# Side-chain replacements in a nanobody against CRM76_17390

The target is the UPF0231 protein CRM76_17390 from Gammaproteobacteria.

Target sequence: MDYEFRHDIGGQVVAVFSMGHEAVGHWLNEEVKGDLTLVTEIEQAAAELKGSERQWQRVGHEYTLWLDSEEVMVRANQLALEGDELDEGMRYYDEESLALCGLEDFLQVLSRYRSFILRR

Starting nanobody, numbered sequentially along the chain: QLQLVETGGGLVKPGGSLRLSCVVSGFNLSFYLMAWVRQAPGKELEWVSSIQVLLDKTYYEDSVKGRFTISTDNAKNTLYLQMSSLKPEDTAVYYCARAEQPDLGLGIGLAHWGQGTQVTVSS

A model of the two together, with the target as the first chain:
């Protein structure tokens, strides 16, 4: 998972992620938007999940963040299949609508995001 | 309209088995974190099991691990809880739920749940 943080022309923080993980960048840009209080809440939740069967989830306006002790999923809220009338196995979504990564890698993303915002 | 309807409860002897069903309408359960919770008489709501359907990952409370199995039939939009080796302590009303709202700590925020089905384990 490759990524970078930068400022756009308006001075807003923009996260850009490599193919397969664009949804993480979208979630940071659309839901987090530099809110370090939310970043801290997620880091605290993740620390409490360690070694447990527990999960943590946050439903945002456009994206949902879900995590357990091992991994993280970011998905678009509009990611729904209208073919639920028994077209089993049929699944379609944009590659930018869903991302999976390890919890440790995600926490590193959050740590670097905080550092970028605070140093910028 | 969102609906979750639990069935399959009943009276069973210790060591017995039951399968609970939850038929979901108004949304596609394949995209959601789904859960079973229960409430014994005079007790607080207790989380039993969850499934992150997109990832096919299942989670169990310690006291039911190895005895209960959560699963889905996505084509029928139905959630199941297969219960075996039932104990009197499993006596409760069982609810099917969709987890949506975080309680900003550990745990699952339950936004939508059904009417429940009674499970009674007794000699």
């Amino acid at each position: 998972m490759d990524y970078e943080f930068r400022h756009d022309i308006g001075g807003q923080v923009v996260a850009v992620f490599s193919m397969g993980h664009e949804a993480v960048g979208h979630w940071l840009n659309e839901e987090v938007k530099g809110d370090l209080t939310l970043v801290t809440e997620i880091e605290q939740a993740a620390a409490e999940l360690k070694g447990s069967e527990r999960q943590w989830q946050r439903v945002g306006h456009e994206y949902t963040l879900w995590l357990d002790s091992e991994e993280v999923m970011v998905r678009a809220n509009q990611l729904a299949l209208e073919g639920d009338e028994l077209d089993e196995g049929m699944r379609y979504y944009d590659e930018e609508s869903l991302a999976l990564c390890g919890l440790e890698d995600f926490l590193q993303v959050l740590s670097r995001y905080r550092s970028f915002i605070l140093r910028r | 309209q969102l609906q979750l309807v639990e069935t399959g409860g009943g009276l069973v002897k210790p060591g017995g088995s039951l399968r609970l069903s939850c038929v979901v309408s108004g949304f596609n359960l394949s995209f959601y974190l789904m859960a079973w919770v229960r409430q014994a008489p005079g007790k607080e709501l207790e989380w039993v099991s969850s499934i992150q359907v997109l990832l096919d990952k299942t989670y169990y409370e310690d006291s039911v691990k190895g005895r209960f199995t959560i699963s889905t039939d996505n084509a029928k939009n139905t959630l199941y809880l297969q219960m075996s080796s039932l104990k009197p302590e499993d006596t409760a009303v069982y609810y099917c739920a969709r987890a949506e709202q975080p309680d900003l700590g550990l745990g699952i925020g339950l936004a939508h749940w059904g009417q429940g089905t009674q499970v009674t384990v007794s000699s």

All structures and binding effects described here are computed, not measured.

## 1. L33→Y and S50→V

The first candidate changes two binder residues: L33 in CDR1, which rests against the target's Q55, and S50 in CDR2, which only grazes it. Predicted binding moves sharply downward.

The variant cannot be placed reliably on the target, so its contacts are unknown. Added bulk near Q55 may be responsible, but the two effects cannot be separated. The starting design remains the running best.

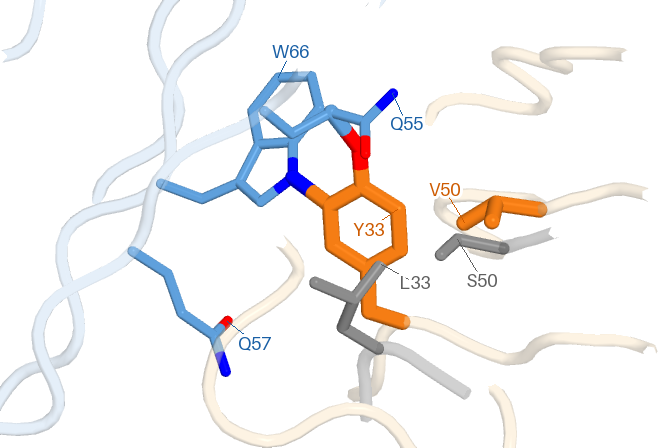
L33→Y and S50→V, with old side chains in gray, new ones in orange, and target residues Q55, Q57 and W66 in blue. The close-ups each come from a single predicted structure, whose polar contacts are dashed; the description keeps to bonds found in a majority of the models.

## 2. L55→Y

The binder's L55, in CDR2, nestles against a hydrophobic patch formed by target residues W66, M73 and L100. For the L55→Y variant, predicted affinity declines steeply.

No dependable bound arrangement emerges. A large, rigid ring with a polar tip probably suits this patch less well than leucine does, and L55 stays.

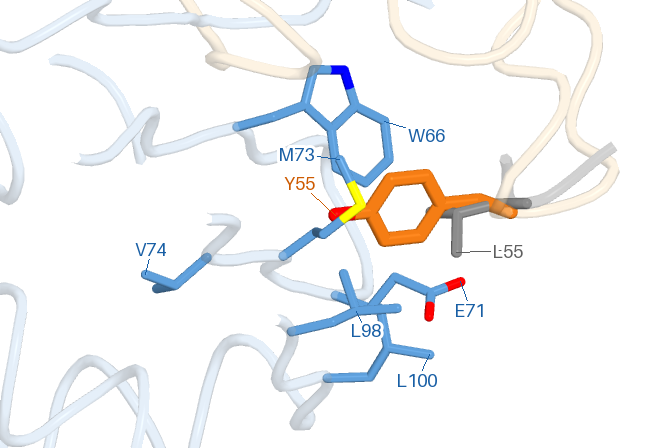
L55→Y laid onto the earlier design's pose, near target residues W66, M73 and L100.

## 3. E100→W

In the binder's CDR3, E100 brushes the target's Q57 and V59. In simulations of the complex, the E100→W variant is predicted to bind about as favorably as the running best.

Tryptophan only skims Q57, and the binder's N28 loses contact with the target's D84. The ring apparently finds little surface to bury itself against, and the replacement is not kept.

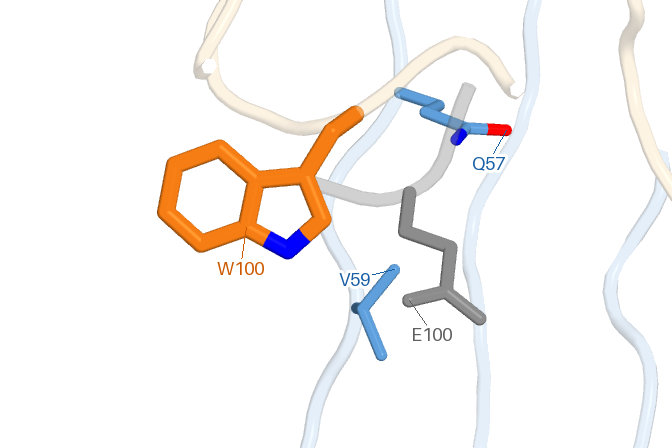
E100→W beside target residues Q57 and V59.

## 4. Y59→P

The binder's Y59, in CDR2, lies against target residues Q55, W66 and D68, and hydrogen-bonds to D68. In silico, Y59→P is expected to lower affinity greatly.

The modelled complex is too uncertain to interpret. Proline lacks both the aromatic ring and the hydroxyl, and it restricts the backbone, so lost contacts and local distortion are both plausible causes. Y59 is retained.

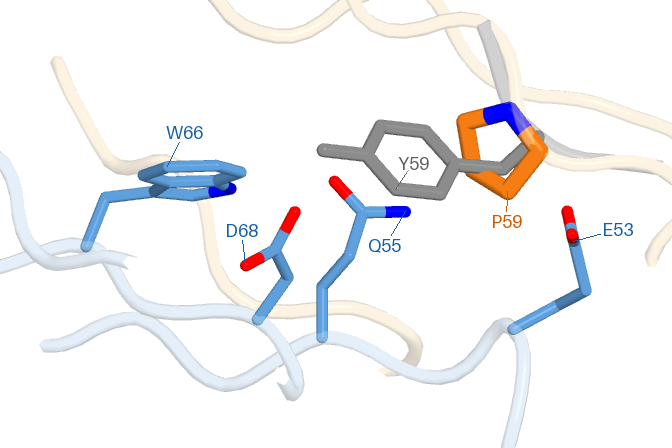
Y59→P laid onto the earlier design's pose, with target residues E53, Q55, W66 and D68.

## 5. S50→T and L55→S

This candidate adds a methyl group to the binder's S50, at the fringe of the target's Q55, and shortens L55, which meets the target's W66, M73 and L100. As far as predicted binding goes, the pair is highly detrimental.

No trustworthy placement results. A small, polar serine would probably leave the hydrophobic patch poorly covered, although threonine may share the blame. Neither replacement is carried forward.

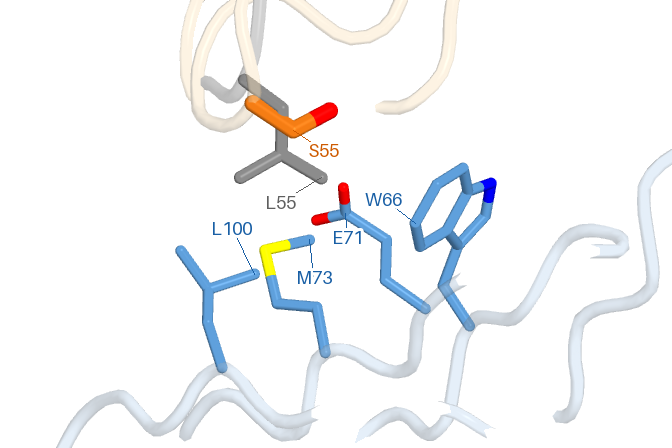
L55→S with target residues W66, E71, M73 and L100.

## 6. E100→F

Phenylalanine now replaces the binder's E100, which lightly touches the target's Q57 and V59. If the binder takes on E100→F, its engagement with the target is expected to be preserved.

The same faint contacts persist, while the binder's N28 again leaves the target's D84. An acid and two aromatics fare alike, suggesting that this side chain contributes little. The running best keeps E100.

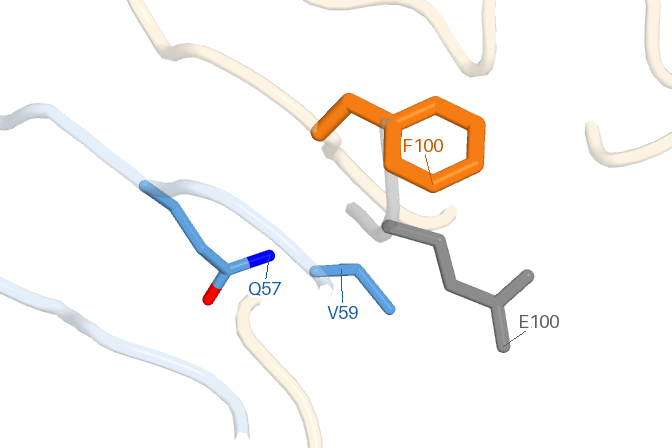
E100→F beside target residues Q57 and V59.

## 7. L33→F

The binder's L33, which leans on the target's Q55, now changes alone. The computed direction for binding is steeply downward.

There is no reliable complex to inspect. Since phenylalanine is also hydrophobic, size or shape is the likely problem, which could explain the earlier tyrosine-containing candidate too. Leucine remains.

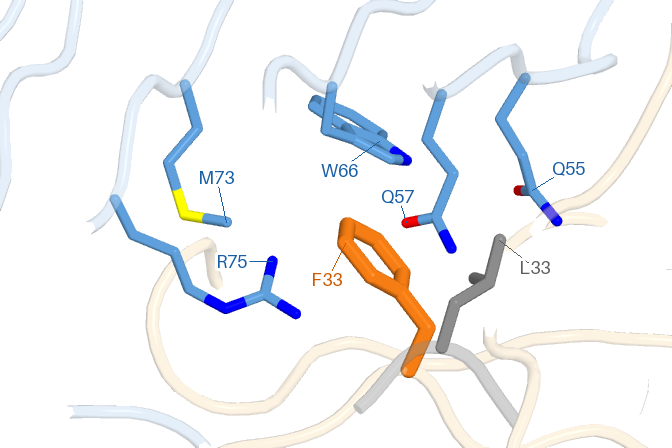
L33→F with target residues Q55, Q57, W66, M73 and R75.

## 8. D103→G and I108→V

Two binder residues in CDR3 shrink: D103, which just reaches the target's W56, and I108, which just reaches its Q55. For this double variant, expected affinity drops greatly.

The binder's placement becomes uncertain, and such slight original contacts do not explain the loss. One or both residues may support the loop's shape. Both replacements are discarded.

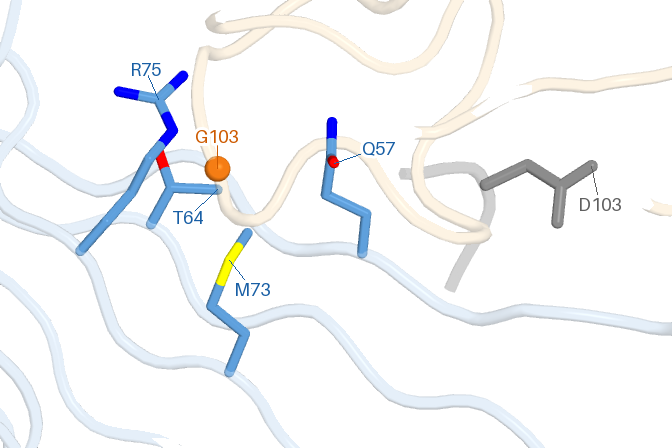
D103→G laid onto the earlier design's pose, with target residues Q57, T64, M73 and R75.

## 9. L106→T

The binder's L106, in CDR3, makes glancing contact with the target's R54 and Q55. In simulations, the L106→T variant is predicted to bind more favorably than the running best.

Threonine has no lasting contact with the target, and the binder's N28 no longer rests on the target's D84, so the contacts do not explain the gain. A smaller, more polar residue may simply suit this part of the loop. The candidate becomes the running best.

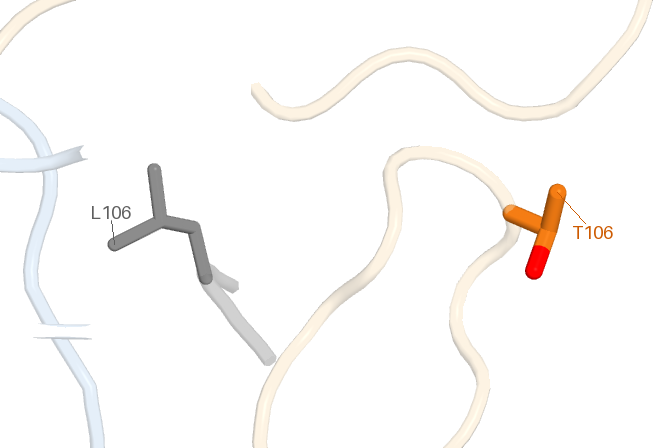
L106→T with the old binder laid onto the new pose and no target residue close enough to draw.

## 10. L33→K

Lysine introduces a positive charge at the binder's position 33, where leucine sits against the target's Q55. In silico, L33→K is expected to lower affinity substantially.

No credible binding geometry is found. Lysine may be too long, or its charge costly to bury. Together with the aromatic variants, this suggests a preference for a compact, nonpolar residue, and L33 stays.

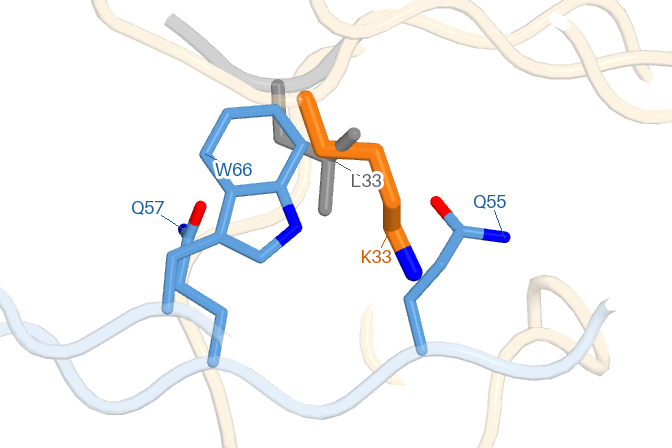
L33→K near target residues Q55, Q57 and W66.

## 11. L55→F

Phenylalanine replaces the binder's L55 on the target's W66, M73 and L100 patch. For modelled binding, L55→F is detrimental.

The ring keeps those partners and also reaches the target's E71 and V72, but the binder shifts. Its L54 leaves M73, its K57 loses the salt bridge to E71, and its Y60 loses a backbone hydrogen bond to the target's E53. Accommodating the ring seems to cost more than the added contacts return, so it is not kept.

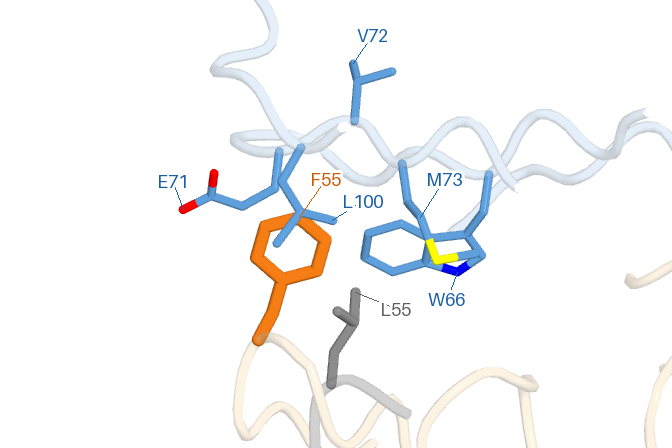
L55→F among target residues W66, E71, V72, M73 and L100.

## 12. A99→I

The binder's A99, in CDR3, hydrogen-bonds through its backbone to the target's Q57. If the binder takes on A99→I, its engagement is predicted to be greatly enhanced.

Isoleucine keeps that bond, and the new contacts arise elsewhere. The binder's N28 hydrogen-bonds to the backbone of the target's G83, while its L54 and L104 meet the target's L98 and E48, respectively. The larger, branched side chain may brace the binding loops. It joins T106 in the running best.

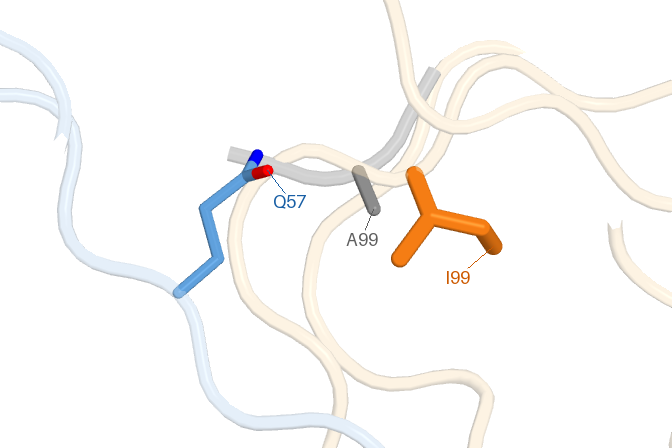
A99→I beside target residue Q57.

## 13. G105→W

The binder's G105, in CDR3, forms a backbone hydrogen bond to the target's R54. With G105→W, predicted binding shows essentially no movement.

The bond survives, and the ring adds no contact, presumably because it points away from the target. The running best keeps glycine.

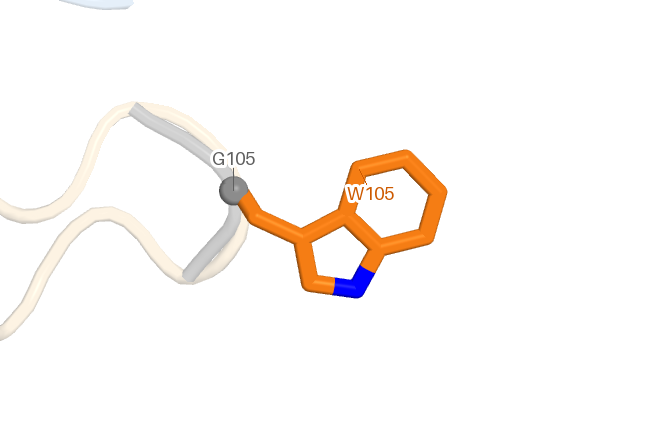
G105→W, with no target residue near enough to draw.

## 14. F31→Y and I99→V

The binder's F31, in CDR1, touches target residues L79, A80, G83 and Y93 and makes a backbone hydrogen bond to R75. The binder's I99 bonds similarly to the target's Q57. For the variant with both replacements, predicted affinity improves.

Both bonds persist. Tyrosine retains L79, A80 and G83, gives up Y93, and now also lies against R75. Its polar ring may suit that arginine, or valine may support CDR3 with less bulk, but neither can be credited alone. Both enter the running best.

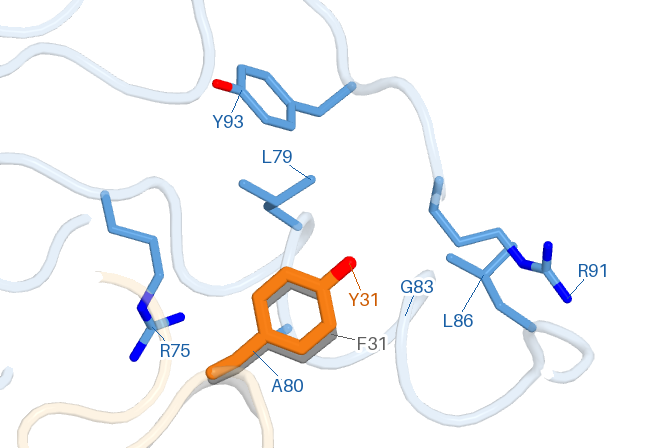
F31→Y with target residues including R75, L79, A80, G83 and Y93.

## 15. P102→G

The binder's P102, in CDR3, sits along the target's Q55, W56 and Q57. Where computed binding is concerned, P102→G is detrimental.

Glycine makes a backbone-to-backbone hydrogen bond with Q57, and the binder's Q101 gains packing and a hydrogen bond with the target's V59. However, the binder's L104 leaves the target's A45, E48 and L49, and its D103 approaches the similarly negative E48. Proline's rigidity probably holds the loop in a more favorable shape, and it is retained.

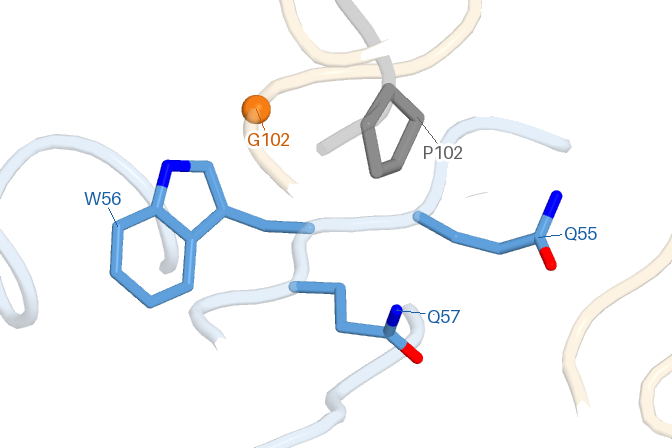
P102→G alongside target residues Q55, W56 and Q57.

## What this target wants from a binder

The best design is candidate 14, which carries F31→Y, A99→V and L106→T relative to the start and is predicted to bind far better.

Final sequence: QLQLVETGGGLVKPGGSLRLSCVVSGFNLSYYLMAWVRQAPGKELEWVSSIQVLLDKTYYEDSVKGRFTISTDNAKNTLYLQMSSLKPEDTAVYYCARVEQPDLGTGIGLAHWGQGTQVTVSS

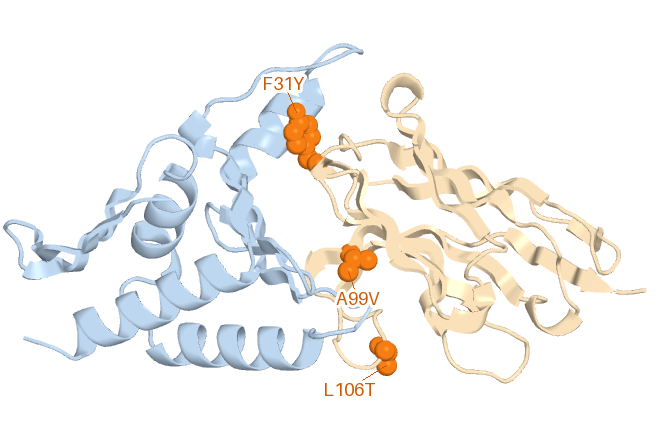
The whole final complex, with the target in pale blue, the binder in pale orange, and side chains that differ from the start as orange spheres.

The predictions favor a CDR2 that combines close hydrophobic fit with complementary charge. The binder's L54 and L55 cover the target's W66, M73, L98 and L100, while K57 pairs with the acidic D68, E70 and E71, and Y59 supplies a ring and a hydrogen bond to D68. In CDR1, they favor leucine at 33 and an aromatic residue at 31 against the target's helical L79 and A80.

In CDR3, the favored binder has a branched hydrophobic residue at 99, proline at 102 and threonine at 106. The loop's backbone bonds to the target's Q57 and R54, and its L104 reaches the target's A45, E48 and L49.

The predictions argue against rings or lysine at binder position 33, rings and probably serine at 55, proline at 59, glycine at 102, and trimming D103 and I108 together. Aromatic bulk at 100 or 105 is tolerated but brings no expected gain.